Scientist: This site on a DUF3572 domain-containing protein from Rhodobacterales mixes aromatic and aliphatic side chains with charged ones. How does a nanobody cover the greasy parts while satisfying the polar groups beside them?

The target is: MKNKEYAEVKALEALNWLSKNPDRLADFLHLNGASISDIFERSKDPEFLVFIIEYCLSSDEIAIECSYALSIKPEELMEILSLLPGGDSYNWT

The starting nanobody, numbered sequentially rather than by an antibody scheme, is: QVQLVESGGGLVQAGGSLRLSCAASGFIDGIFLAHWYRQAPGKEREWVAAIFIRSGVTHYADSVKGRFTISRDNAKNTVYLQMNSLKPEDTAVYYCNVRQRKGPFGAETYWGQGTQVTVSA

Structure prediction before any mutation:
Amino acid sequence: MKNKEYAEVKALEALNWLSKNPDRLADFLHLNGASISDIFERSKDPEFLVFIIEYCLSSDEIAIECSYALSIKPEELMEILSLLPGGDSYNWT
Amino acid sequence: QVQLVESGGGLVQAGGSLRLSCAASGFIDGIFLAHWYRQAPGKEREWVAAIFIRSGVTHYADSVKGRFTISRDNAKNTVYLQMNSLKPEDTAVYYCNVRQRKGPFGAETYWGQGTQVTVSA
């Protein structure tokens, strides 16, 4: 069973994978107009984790690499994204 | 501010097809990702499909793969969901949303009002 806590754990595993892959980390930062200090400042914000998974899903190649590191199927990344706390912060109407 | 309007829902027999549209207006610069979600009565919201606006990369929930296709027309600022081989289980209100970049690690999400899809046996 997958839930919000599972999704948060997997997103943190993805951040760890980025931290160990300098070229991907640099790409992630560039695409988000950000620096490493932004990661440190934002790492405890639930909405931050969403950007990590969105990055992984933005290219088939990145999705394959990330999912392999997380021991999941690439298809599961979208489910993880949809369960993250950032999705719950938006208003319905 | 982004406004989203879904359309194309309706009543259809099982096996039929519908095409949903989600038209975006307002300040749309920076929109990078669009989704379709659905919610059946008494059930939790369920993700259906996603498209990355720039690359065109698409993703689908297992329950709809092979039957549904998400696409976009950037000239019309519209995202589509083509739904084929519809089943009674697909009955739900369908919502689109978009994500718009708002600075370093910042984004806003905007939701439409939803469009009803009803599939009769």
């Amino acid at each position: 069973m997958k839930n919000k806590e599972y999704a948060e754990v997997k997103a943190l595993e993805a951040l760890n994978w980025l931290s160990k892959n300098p070229d991907r980390l640099a790409d992630f930062l560039h695409l988000n107009g950000a620096s490493i200090s932004d990661i440190f400042e934002r790492s405890k914000d639930p909405e931050f984790l969403v950007f990590i998974i969105e990055y992984c899903l933005s290219s088939d190649e990145i999705a394959i690499e990330c999912s392999y590191a997380l021991s999941i199927k690439p298809e599961e990344l979208m489910e993880i994204l949809s369960l993250l706390p950032g999705g719950d912060s938006y208003n319905w109407t | 501010q982004v406004q989203l309007v879904e359309s194309g829902g309706g009543l259809v027999q099982a096996g039929g097809s519908l095409r949903l549209s989600c038209a975006a207006s307002g300040f749309i610069d920076g929109i990078f990702l669009a989704h379709w979600y659905r919610q059946a009565p008494g059930k939790e919201r369920e993700w259906v499909a996603a498209i990355f606006i720039r690359s065109g990369v698409t993703h689908y929930a297992d329950s709809v793969k092979g039957r549904f296709t998400i696409s976009r027309d950037n000239a019309k600022n519209t995202v589509y969901l083509q739904m084929n081989s519809l089943k009674p289980e697909d009955t739900a209100v369908y919502y689109c949303n978009v994500r718009q970049r708002k600075g370093p690690f910042g984004a806003e999400t905007y939701w439409g009002q939803g469009t009803q899809v009803t599939v009769s046996a």

Colleague: All structures and binding effects here are computed from modelled interfaces, not measured. Each mutant is compared with the baseline, the best design so far.

Scientist: Binder A107, in CDR3, rests against target F51. Is A107->S likely to make the binder stickier?

Colleague: No, likely unchanged. Serine keeps that contact, probably because it is similarly small. Binder H35 gains a hydrogen bond to target Y90, but the baseline stays.

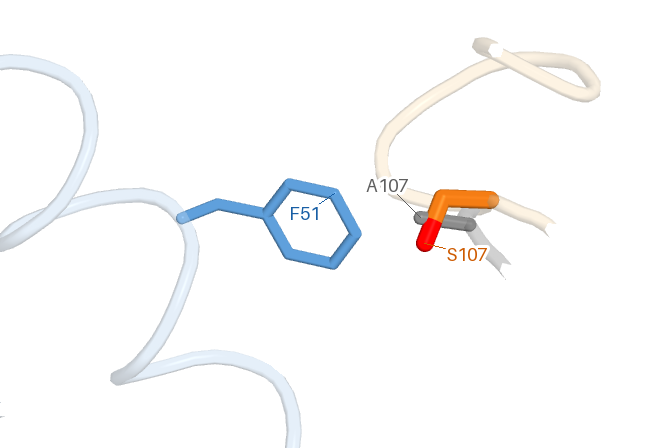
A107->S beside target F51, with the old side chain gray, the new one orange and target residues blue. Here and below, any dashes link polar atoms that lie close in one sampled model; the text counts only contacts that most of the models share.

Scientist: Binder F105, also in CDR3, nestles among target F28, L29, N32, A34, D38, I39, R42, F48 and F51. Does F105->Y impair binding?

Colleague: Yes, predicted binding is severely impaired. No reliable pose emerges, but the added hydroxyl may be hard to accommodate in this largely hydrophobic pocket.

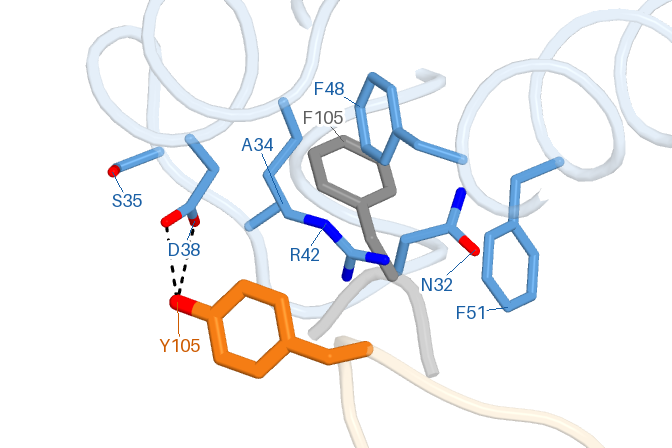
F105->Y among target residues including N32, D38, R42, F48 and F51.

Scientist: In CDR2, binder F52 lies against target E54, L57 and S58. Say whether F52->H raises binding.

Colleague: It doesn't; it lowers predicted binding sharply, leaving the pose uncertain. A smaller, more polar ring may cover this stretch of helix poorly.

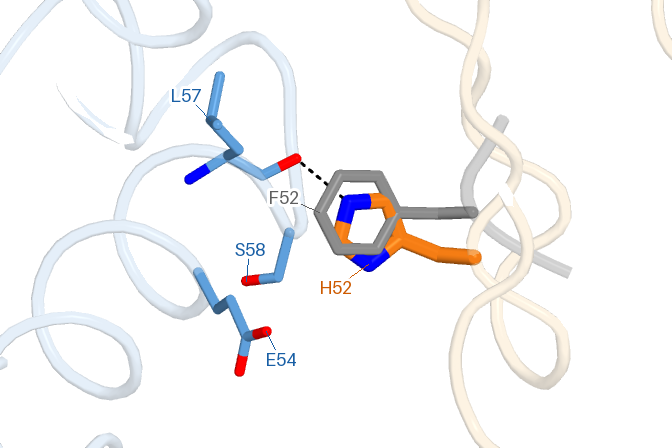
F52->H near target E54, L57 and S58.

Scientist: Binder L33, in CDR1, touches target E54. Which binds more tightly, the L33->S mutant or the baseline?

Colleague: The baseline, by prediction. The mutant has no dependable placement. Serine may leave a polar group poorly paired where leucine offers nonpolar surface.

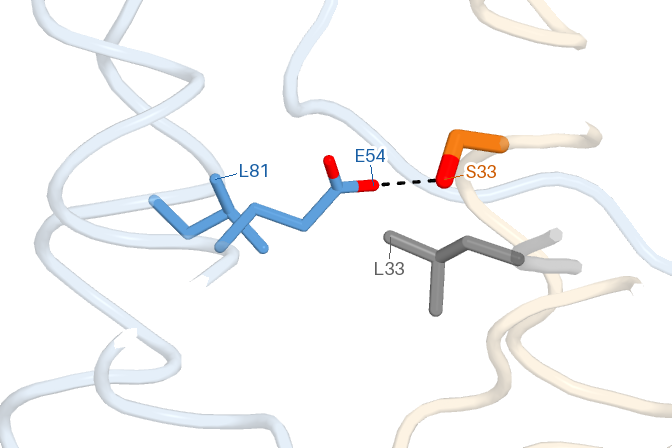
L33->S with target E54 and L81.

Scientist: Its binder neighbour F32 also touches target E54. Does F32->L hurt binding?

Colleague: No, modelled binding is essentially unchanged. Leucine contacts target L31 instead, so the ring seems dispensable. The baseline stays.

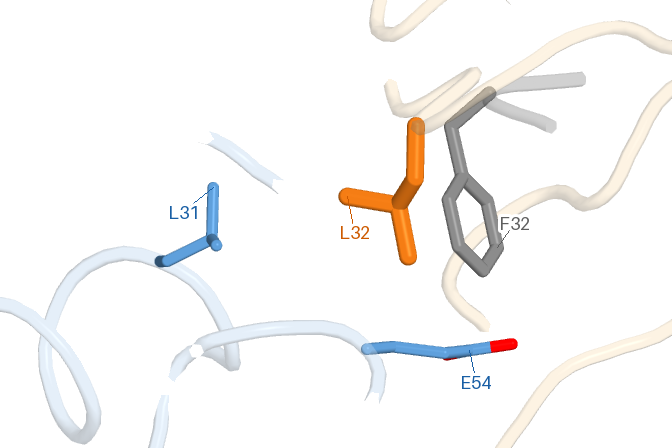
F32->L with target L31 and E54.

Scientist: Back at binder F52, over target E54, L57 and S58, could you tell me whether F52->I is likely to hurt the interaction?

Colleague: Yes, it likely hurts badly, and no convincing pose is found. Taken with histidine, this suggests the position needs a broad, flat, nonpolar face.

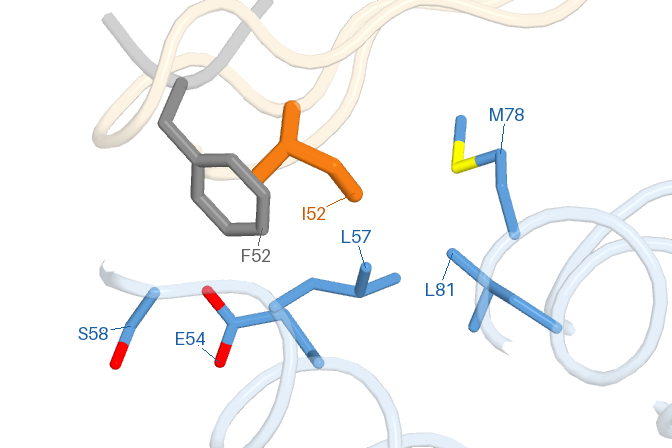
F52->I with target E54, L57, S58, M78 and L81.

Scientist: Binder F105 fills the pocket around target F28, I39, F48 and F51. Is F105->Q likely to make the binder stickier?

Colleague: No, likely far less sticky. The pose is unresolved; a flexible amide probably cannot replace the ring's hydrophobic packing.

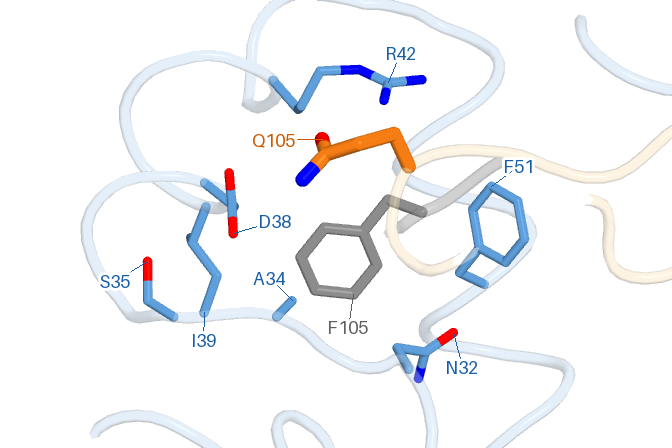
F105->Q laid onto the earlier design's pose, near target N32, I39, R42 and F51.

Scientist: Does F105->N, a shorter amide in the same pocket, impair binding?

Colleague: Yes, greatly, in the prediction, again without a trustworthy pose. Asparagine would presumably leave more empty space while still burying polar atoms.

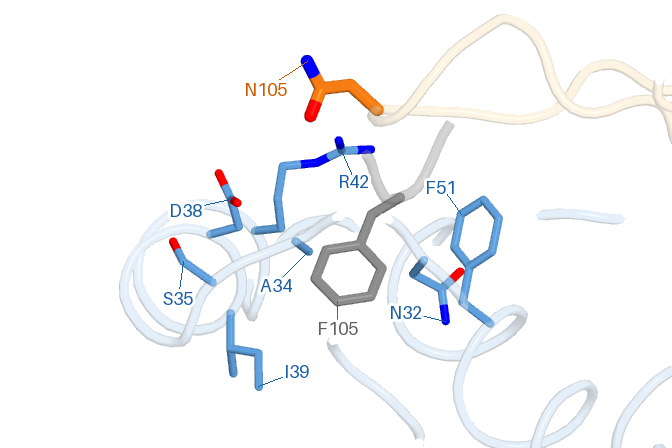
F105->N laid onto the earlier design's pose, near target N32, I39, R42 and F51.

Scientist: Binder V57, in CDR2, only grazes target L57, S58 and D60. Say whether V57->T raises binding.

Colleague: It does in the model, and this mutant becomes the baseline. Threonine hydrogen-bonds to the backbone of target S58 and packs against S58 and S59. It keeps valine's shape while adding a hydroxyl, which plausibly suits this polar helix end. Binder W47 also gains a backbone hydrogen bond with target N91.

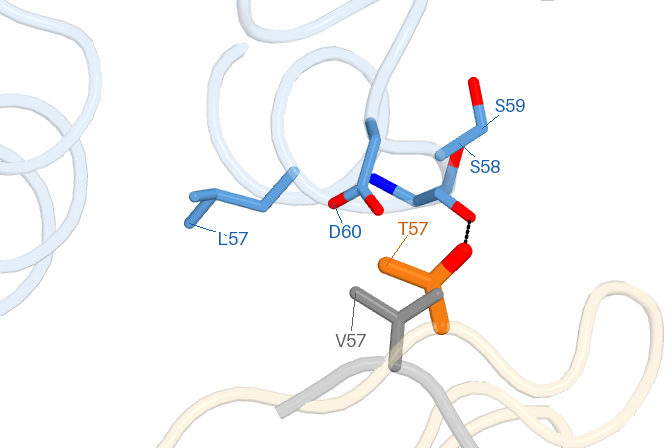
V57->T beside target L57, S58, S59 and D60.

Scientist: Binder H35, in CDR1, sits against target Y90. Which binds more tightly, the H35->V mutant or the baseline?

Colleague: The baseline is predicted to. Valine makes no lasting target contact, binder L33 loses target Y90, and binder Y37 loses its packing and hydrogen bond with target S89. The histidine ring may help hold this whole target segment in place.

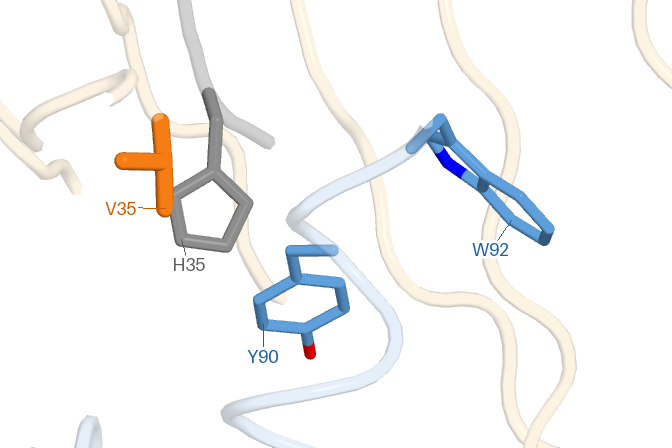
H35->V near target Y90 and W92.

Scientist: Binder L33 now touches target Y90, while binder R54, in CDR2, forms a salt bridge with target D27 and leans on L31. Do L33->A and R54->I together hurt binding?

Colleague: No, computed binding is essentially unchanged, so the baseline stays. Neither new residue holds a contact, and binder H35, Y37 and W47 lose interactions around target S89 to N91. Binder R45 and W111 gain packing on target W92, which may compensate, but the replacements cannot be judged separately.

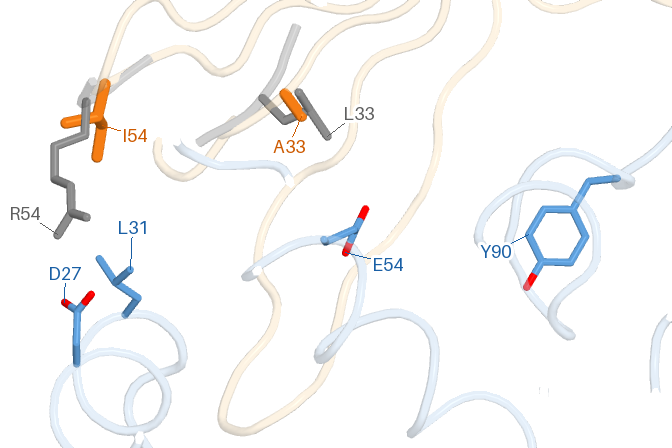
L33->A and R54->I with target D27, L31, E54 and Y90.

Scientist: Binder G106, in CDR3, just brushes target R42 and F51. Is G106->I likely to hurt the interaction?

Colleague: No, it should actually help, and it joins the baseline. Isoleucine packs against target R42, although binder P104 loses its backbone hydrogen bond to that residue. Arginine's aliphatic stem offers nonpolar surface, and covering it probably outweighs the loss.

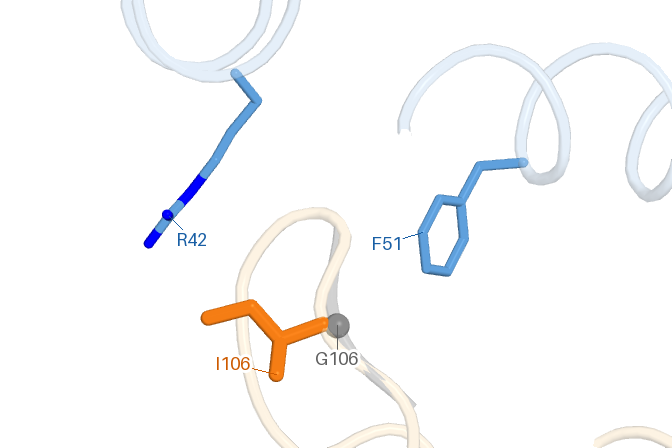
G106->I beside target R42 and F51.

Scientist: In the same loop, binder G103 scarcely reaches target N32. Is G103->K likely to make the binder stickier?

Colleague: No, likely unchanged. Lysine finds no steady partner and presumably faces solvent, so it is not kept.

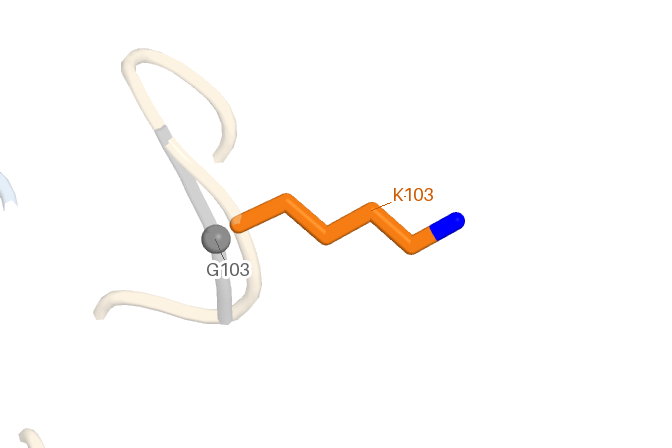
G103->K, with no target residue close enough to be drawn.

Scientist: Binder S55, in CDR2, hydrogen-bonds to the backbone of target S58, while binder T109, in CDR3, now has no persistent contact. Do S55->G and T109->N together impair binding?

Colleague: No, they improve predicted binding, and both enter the baseline. Glycine gives up the hydrogen bond, and asparagine only skims target S89, so the contacts don't explain the gain. Glycine might ease the CDR2 turn, but neither replacement can be credited alone.

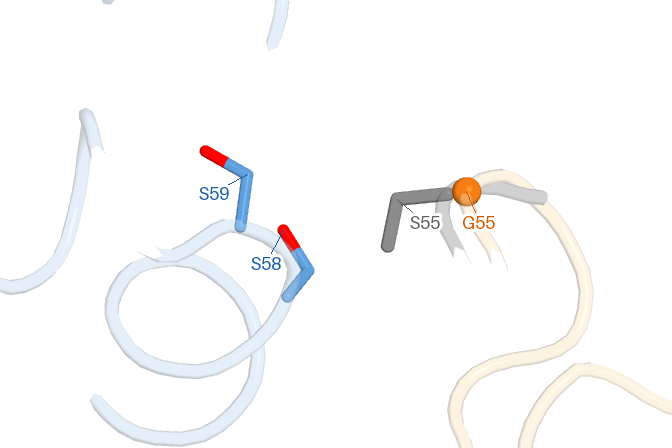
S55->G near target S58 and S59.

Scientist: Binder T57 hydrogen-bonds to target S58 and packs on S58 and S59, and binder F105 occupies its pocket. Say whether T57->S with F105->W raises binding.

Colleague: It doesn't; predicted binding falls steeply. Serine hydrogen-bonds to the backbone of target L57 and S58 but stops packing on S58. Tryptophan keeps most pocket contacts but loses target I39, and binder R101 comes off target N32. The larger ring may seat poorly, consistent with the other replacements there, though serine could share the blame.

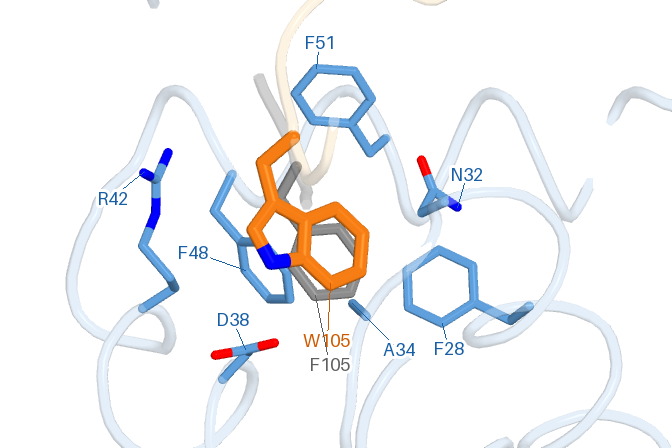
F105->W among target F28, N32, A34, D38, R42, F48 and F51.

Scientist: Binder L33 touches target E54 and Y90, and binder R99, in CDR3, forms a salt bridge with E54. Which binds more tightly, the mutant with L33->V and R99->P or the baseline?

Colleague: The baseline, by a wide predicted margin. Valine hardly reaches target Y90, and proline hardly reaches E54. The lost charge pairing is a plausible cause, and proline may distort CDR3, but the shorter valine could also contribute.

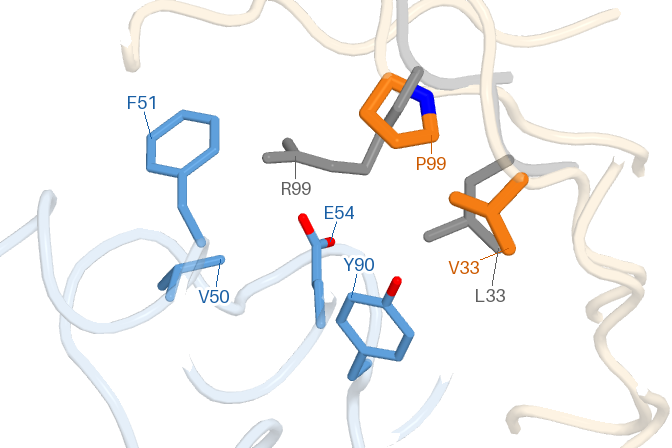
R99->P and L33->V with target V50, F51, E54 and Y90.

Scientist: Which design is best overall?

Colleague: The one carrying V57->T, G106->I, S55->G and T109->N. It has a confidently modelled interface and is predicted to bind far better than the start.

Its sequence is: QVQLVESGGGLVQAGGSLRLSCAASGFIDGIFLAHWYRQAPGKEREWVAAIFIRGGTTHYADSVKGRFTISRDNAKNTVYLQMNSLKPEDTAVYYCNVRQRKGPFIAENYWGQGTQVTVSA

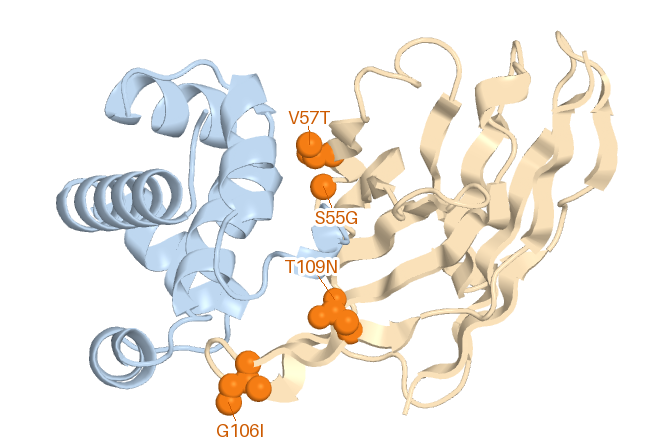
The final complex, with the target pale blue, the binder pale orange and side chains that differ from the start as orange spheres.

Scientist: So what does this target want from a binder?

Colleague: The predictions favor two phenylalanines: binder F105 in the pocket lined by target F28, I39, F48 and F51, and binder F52 across target E54, L57 and S58. Around them, they favor threonine at binder 57 to hydrogen-bond with the target backbone, isoleucine at binder 106 against target R42, and histidine at binder 35 against target Y90. Binder R99 paired with target E54 looks worth keeping, as does the pair G55 and N109, though that evidence comes from combined replacements. Binder positions 32, 103 and 107 appear more tolerant.

The predictions argue against polar or larger side chains at binder 105, histidine or isoleucine at 52, serine at 33, valine at 35, and probably proline at 99.